# Nanobody contacts on a bacterial short chain dehydrogenase

An arginine projects from a helix of the target, a bacterial short chain dehydrogenase, and meets both a tyrosine and a glutamate of the starting nanobody. Beside it runs a largely hydrophobic helical face, with more basic residues at the far end.

Target sequence: MDAFAAFVISERGTPQVLVNNAGIGRFNPLVDLSLADWDDTMGVNVRSLYLVTRAFLKGMLDAGTGTIVNIASLAGKNGVEGGTAYCASKHAVLGFSKALMLEVRKRGVRVVAVCPGSVATPFAEKGARVRHNRDRVLMAEDVAHAVLATLTASDRAMISELDIRPTNP

Starting nanobody: EVKLVESGGGLVQPGGSLRLSCAASGSTFIWVLLGWYRQTPGKQRDLVADIFIDGETDYGDSVKGRFTISRDNTKNTVYLQMNSLKPEDTAVYYCYGFQINGREYWGQGTQVTVSS

In silico complex, binder last:
Amino acid sequence: MDAFAAFVISERGTPQVLVNNAGIGRFNPLVDLSLADWDDTMGVNVRSLYLVTRAFLKGMLDAGTGTIVNIASLAGKNGVEGGTAYCASKHAVLGFSKALMLEVRKRGVRVVAVCPGSVATPFAEKGARVRHNRDRVLMAEDVAHAVLATLTASDRAMISELDIRPTNP
Amino acid sequence: EVKLVESGGGLVQPGGSLRLSCAASGSTFIWVLLGWYRQTPGKQRDLVADIFIDGETDYGDSVKGRFTISRDNTKNTVYLQMNSLKPEDTAVYYCYGFQINGREYWGQGTQVTVSS
């Protein structure tokens, strides 16, 4: 995905669910990774997360309810060769999510990080001849299903961080 | 076409007031943040004020107490009421917008001149 995307579900003008689906990956050896690629990665994956979350958080806090789901990556917990900017940005998403969760949980707002492994992209599906490898990567629907699971957890519990991986990579 | 269109700039005497408007159009995406920056020749753009969709605001230190930002979410329009204007407020004022899809937009700018 080459862009940040978020959506909000509201009830009577009060935000109930915010999903932040950052963002982009720019991969190169560090010596070939441009400053523009670095700045774009941090801007799309991290700055956008801050701006959108801030815009809707007060409404959730005032209502005493809400769930924020941040799509991070397993790259937020690990290194990926060629992924210095990407991994840095995804580590930042996890750090942001953990700090925010501690700030808001006593006021009835849940903060959840979902960390997918490898996900099939439209680029890989359209331009690649490797259609038989769908079973070895996640599909967008798998990630969506994980998000739904975090939203439907009982009121007494919060799935604060969730990894989802291909079963057989 | 997504556009941010400023109006309300002009010439005013020190101590006077102006009200700037910026209309955002051409998109159905939510405008998460709207605001104003200003720039003098040879300098970088500085934040004047911004306002989130929920009404929360930020102000630059030099304008706090004198300028007030507001927005009308039904019109996607942001306003800057500038009171007690000083010669130092002379600049080109740019509208800025950030949408929920992660895209940023700038207006063309409107000149504000504070002079005797």

All structures and outcomes here are computed, and none has been confirmed by experiment. Numbering is sequential along each chain and follows no antibody convention. Each swap is made in the working design, the best nanobody up to that point.

## The helical face and Arg47

The swap V32M, in CDR1, ranks far worse than the starting design. The binder's Val32 rests against target Val52, and with methionine there the nanobody has no reliable modelled placement. A short, branched side chain may fit a space that a longer one overfills, so valine stays.

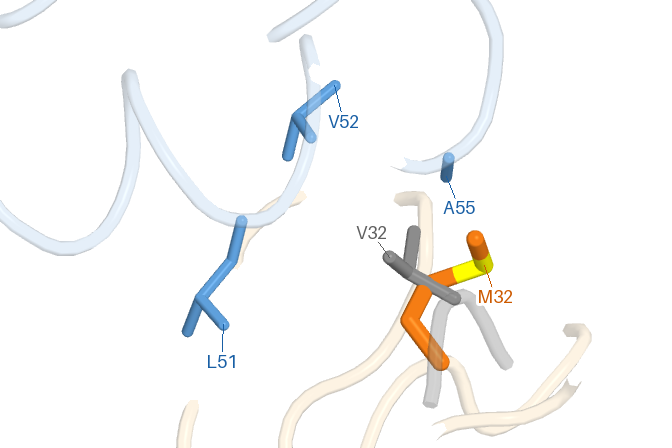
V32M near target Leu51, Val52 and Ala55, with the old side chain in gray, the new one in orange and target residues in blue. These views use one predicted model apiece and draw its polar contacts as dashes; the text follows the consensus of the predictions, so the two can differ.

In CDR3, I100E is computed to be strongly unfavorable. The binder's Ile100 lies against target Ala6 and Phe56, while the glutamate design yields no trustworthy complex. A likely reason is that this nonpolar patch strips water from the carboxylate without offering a positive charge in return.

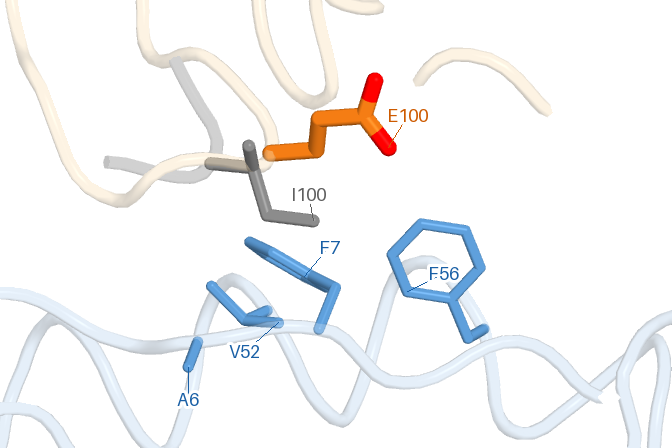
I100E with target Ala6, Phe7, Val52 and Phe56.

Y96R, also in CDR3, is predicted to diminish binding sharply. Tyr96 hydrogen-bonds to target Arg47, and after the swap the binding geometry is uncertain. Arginine removes the phenolic partner and would put one positive charge beside another, either of which could account for the result.

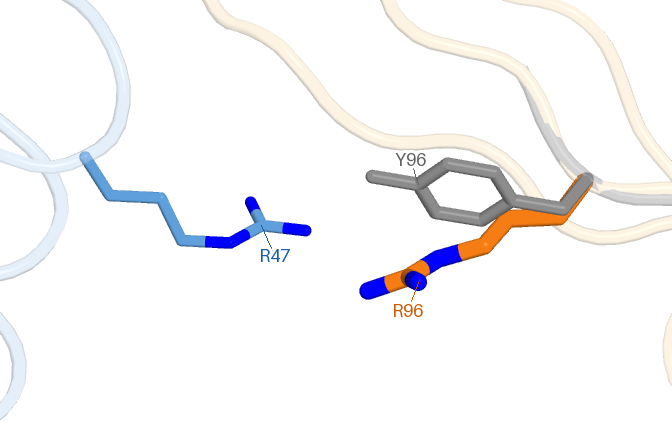
Y96R laid onto the earlier design's pose, beside target Arg47.

The calculation heavily disfavors F52S in CDR2. The binder's Phe52 spreads its ring over target Leu51, Arg54 and Ala55, whereas the serine design cannot be placed with confidence. Serine is probably too small and polar to cover this stretch of helix.

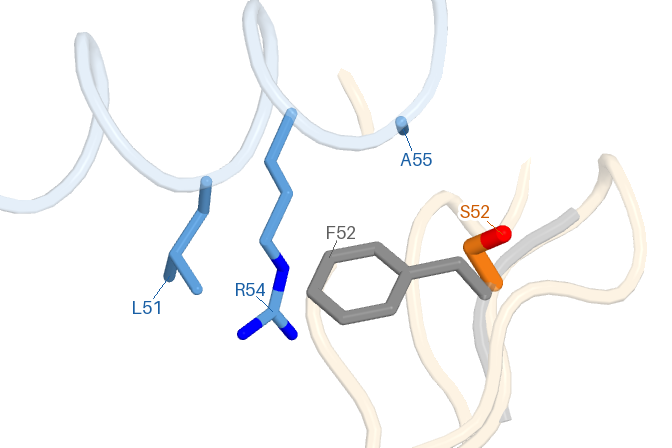
F52S facing target Leu51, Arg54 and Ala55.

At the same position, F52Q is far inferior by the score. No dependable arrangement emerges to show what replaces the ring's contacts with target Leu51, Arg54 and Ala55. Glutamine reaches farther than serine, which suggests that length alone cannot stand in for a flat, nonpolar surface.

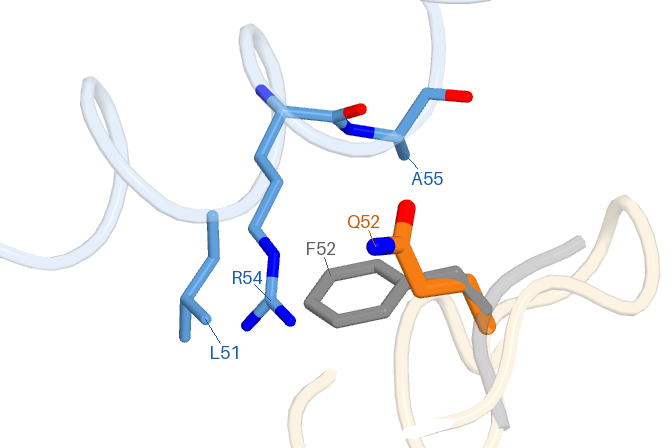
F52Q alongside target Leu51, Arg54 and Ala55.

F98Y adds a hydroxyl to a CDR3 ring and ranks much worse. Phe98 nestles among target Ser48, Leu51 and Val52, but the tyrosine design has no well-defined docking. The ring tip may lack the room or the hydrogen-bond partner that a hydroxyl needs. The starting nanobody remains the working design.

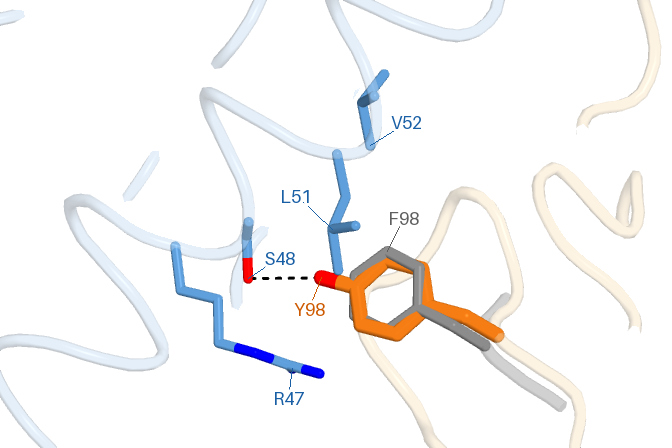
F98Y among target Arg47, Ser48, Leu51 and Val52.

## The target's N-terminal segment and the backbone of Ala55

G102M, in CDR3, is predicted to boost binding. Glycine only grazes target Phe4 and Ser48, while methionine settles against target Ala3, Phe4, Ala22, Ser48 and Val52. Its flexible, nonpolar side chain plausibly fills space between the N-terminal segment and the helix.

Nearby contacts shift too. The binder's Ile100 leaves target Ala6, meets target Phe7 and forms a backbone-to-backbone hydrogen bond with target Ala5, and the binder's Ile30 also reaches Phe7. Some of the gain may come from this rearrangement. Met102 enters the working design.

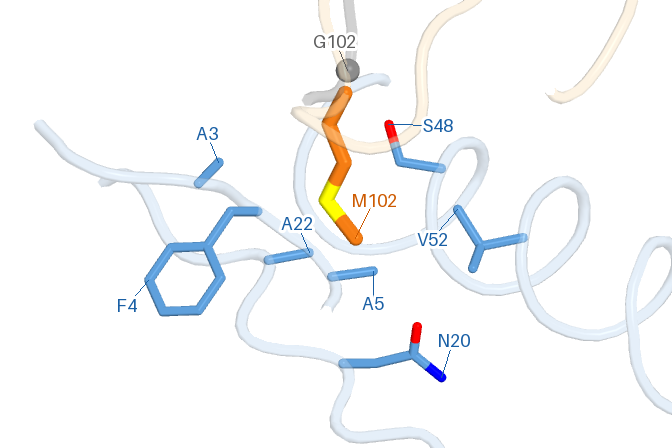
G102M with target Ala3, Phe4, Ala5, Asn20, Ala22, Ser48 and Val52.

The CDR2 swap D54N is favored by the calculation. The binder's Asp54 makes only marginal contact with target Ala55 and Lys58. Asparagine sits against Ala55 and hydrogen-bonds to its backbone, perhaps because an amide can donate a hydrogen bond where a carboxylate cannot. The gain comes despite the loss of a salt bridge from binder Glu56 to target Lys58 and of the contact between binder Met102 and target Val52. Asn54 is carried forward.

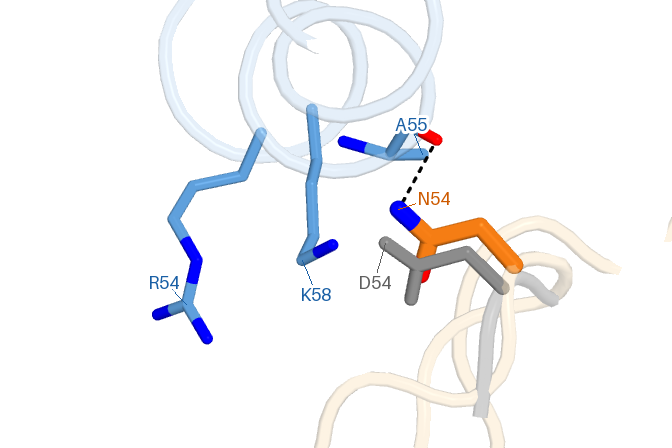
D54N beside target Arg54, Ala55 and Lys58.

## The CDR1 edge and the rings over target Leu51

T28I, in CDR1, is computed to be about neutral. Neither threonine nor isoleucine keeps a steady contact with the target, so the added hydrophobic surface appears to have nothing to cover. The binder's Met102 picks up target Ala5 without evident benefit, and the swap is not retained.

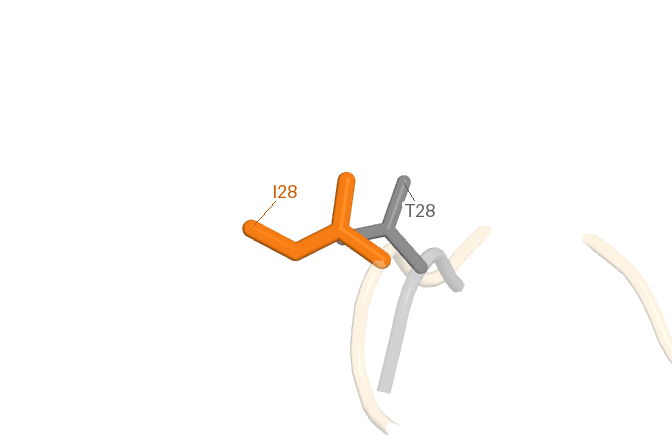
T28I, with no target residue close enough to be drawn.

F52Y, in CDR2, ranks far below the working design. Tyrosine covers target Leu51, Arg54 and Ala55 just as phenylalanine does, so the local contacts do not explain the drop. Farther away, binder Ile30 loses target Phe7, and binder Ile100 loses its packing and backbone hydrogen bond with target Ala5, although Met102 gains target Ala5 and Val52. The hydroxyl may nudge the whole nanobody enough to disturb its fit along the N-terminal strand. Phenylalanine is kept.

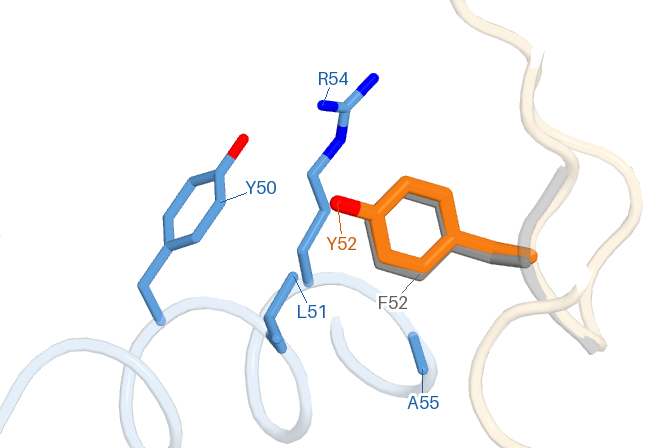
F52Y with target Tyr50, Leu51, Arg54 and Ala55.

With I30L in CDR1, the score is essentially unchanged. Leucine leans on target Phe7 as isoleucine does, which suggests that this hydrophobic contact tolerates either branching pattern. The working design keeps Ile30.

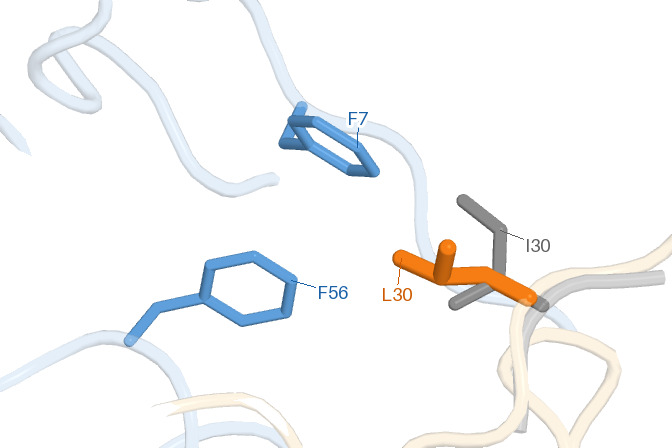
I30L near target Phe7 and Phe56.

The CDR3 swap F98L is computed to be unfavorable. Where phenylalanine spans target Ser48, Leu51 and Val52, leucine holds only Leu51. Its neighbors adjust: binder Leu33 meets target Leu51, and binder Met102 trades target Phe4 for Asn20 and Val52. The penalty is milder than the one for tyrosine, though the two swaps start from different working designs. Together they suggest a site suited to a broad ring with no polar tip, and Phe98 stays.

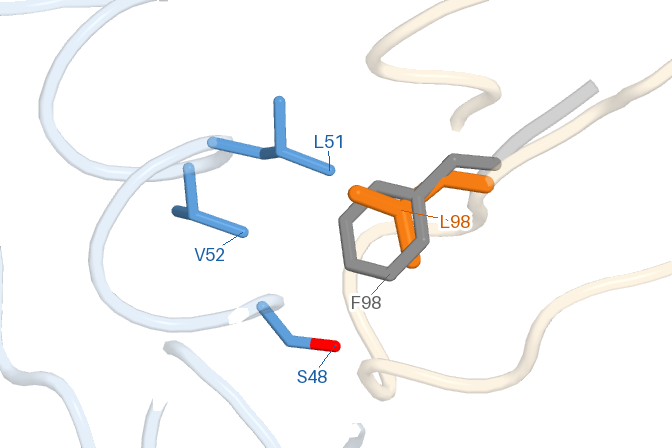
F98L against target Ser48, Leu51 and Val52.

## The CDR3 rim and CDR1 over the helix

N101R, in CDR3, ranks about level with the working design. Both side chains merely brush target Ala3 and Phe4. A salt bridge appears between binder Arg103 and target Asp2, and binder Met102 adds target Ala5 and Asn20, but these bring no clear advantage. Exposed ion pairs often contribute little because water competes for both charges, which may apply here. The swap is left out.

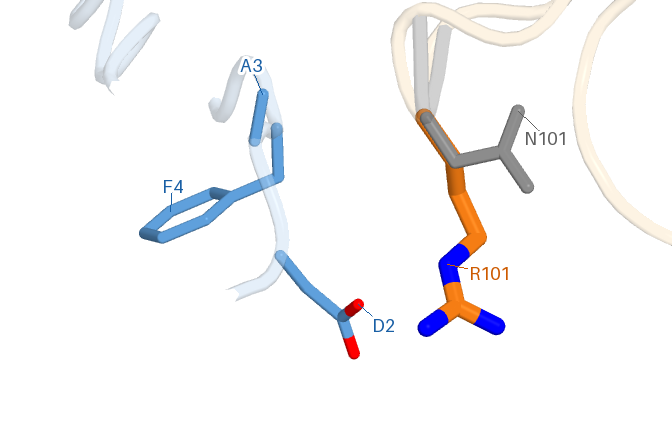
N101R beside target Asp2, Ala3 and Phe4.

V32Y, in CDR1, is strongly disfavored by the calculation. In the working design, Val32 only skims target Leu51, Val52 and Ala55, and with tyrosine the model cannot settle on a convincing complex. Light contact need not mean spare room: both methionine and tyrosine may simply be too large for this position. Valine remains.

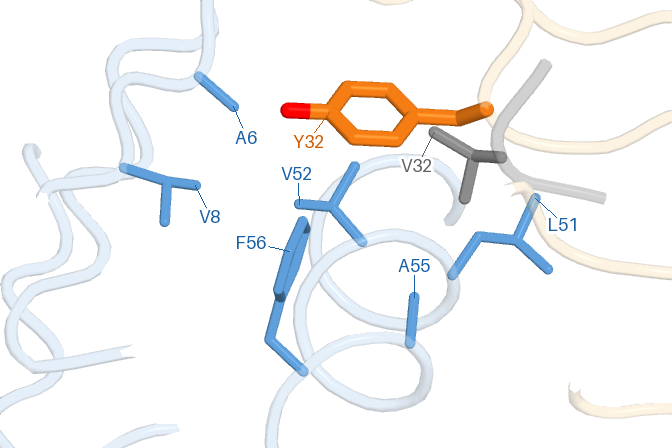
V32Y with target Ala6, Val8, Leu51, Val52, Ala55 and Phe56.

## The basic patch at target Arg54 and Lys58

The swap D58S, in CDR2, is predicted to diminish binding greatly. The binder's Asp58 forms a salt bridge with target Arg54, whereas serine has no lasting contact with the target. Binder Glu56 also comes away from target Lys58, and binder Met102 from target Ala3. The ion pair probably anchors this end of the interface in a way that a short, neutral side chain cannot, and Asp58 is retained.

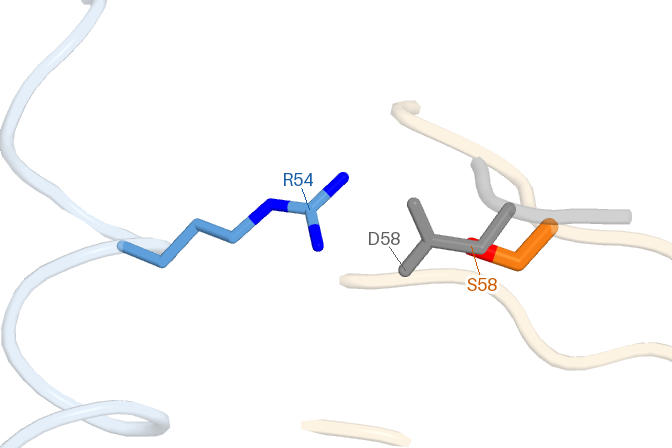
D58S facing target Arg54.

E56D shortens a nearby CDR2 acid and is superior by the score. In the working design, Glu56 forms a salt bridge with target Arg54 and lies along target Lys58, while aspartate scarcely reaches either. The contacts therefore do not explain the gain. One possibility is that the shorter side chain keeps a negative charge near the basic patch with less crowding. Asp56 joins the working design.

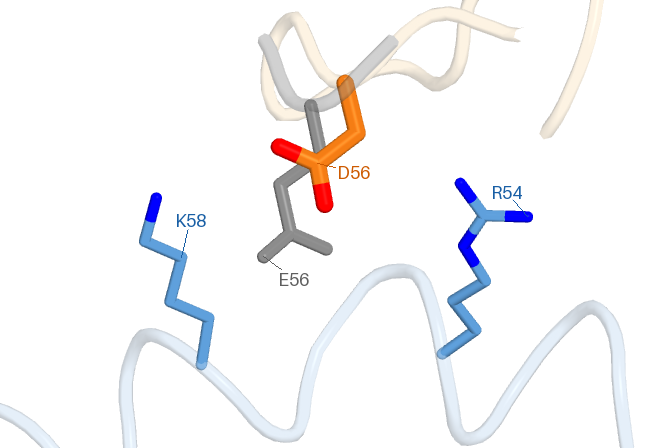
E56D near target Arg54 and Lys58.

## The interface as a whole

The best design overall combines G102M, D54N and E56D. It ranks far better than the starting nanobody, and its interface is predicted with confidence.

Final nanobody: EVKLVESGGGLVQPGGSLRLSCAASGSTFIWVLLGWYRQTPGKQRDLVADIFINGDTDYGDSVKGRFTISRDNTKNTVYLQMNSLKPEDTAVYYCYGFQINMREYWGQGTQVTVSS

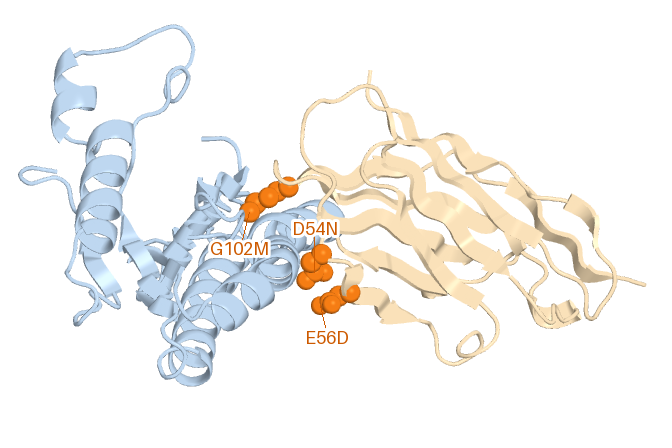
The whole final complex, with the target in pale blue, the binder in pale orange and the side chains changed by G102M, D54N and E56D as orange spheres.

The predictions favor a binder that covers the target's helical face with phenylalanines at positions 52 and 98. Tyrosine is heavily disfavored at both, and the smaller replacements tried also rank worse. Next to these rings, the calculation prefers nonpolar Ile100, whose backbone pairs with target Ala5, and a long hydrophobic side chain, methionine, at binder position 102.

Around this core, the predictions favor polar partners for the target's arginines: binder Tyr96 at target Arg47 and binder Asp58 at target Arg54. The binder's Glu104 also pairs with Arg47, though no swap tests its contribution. In CDR2, a neutral amide at position 54 suits the backbone of target Ala55, and aspartate ranks above glutamate at position 56.

The changes to avoid, by these calculations, are extra bulk at binder position 32, a negative charge at 100, a positive charge at 96 and loss of the acid at 58. Binder positions 28, 30 and 101 each tolerate the one swap tried, with no predicted gain in binding.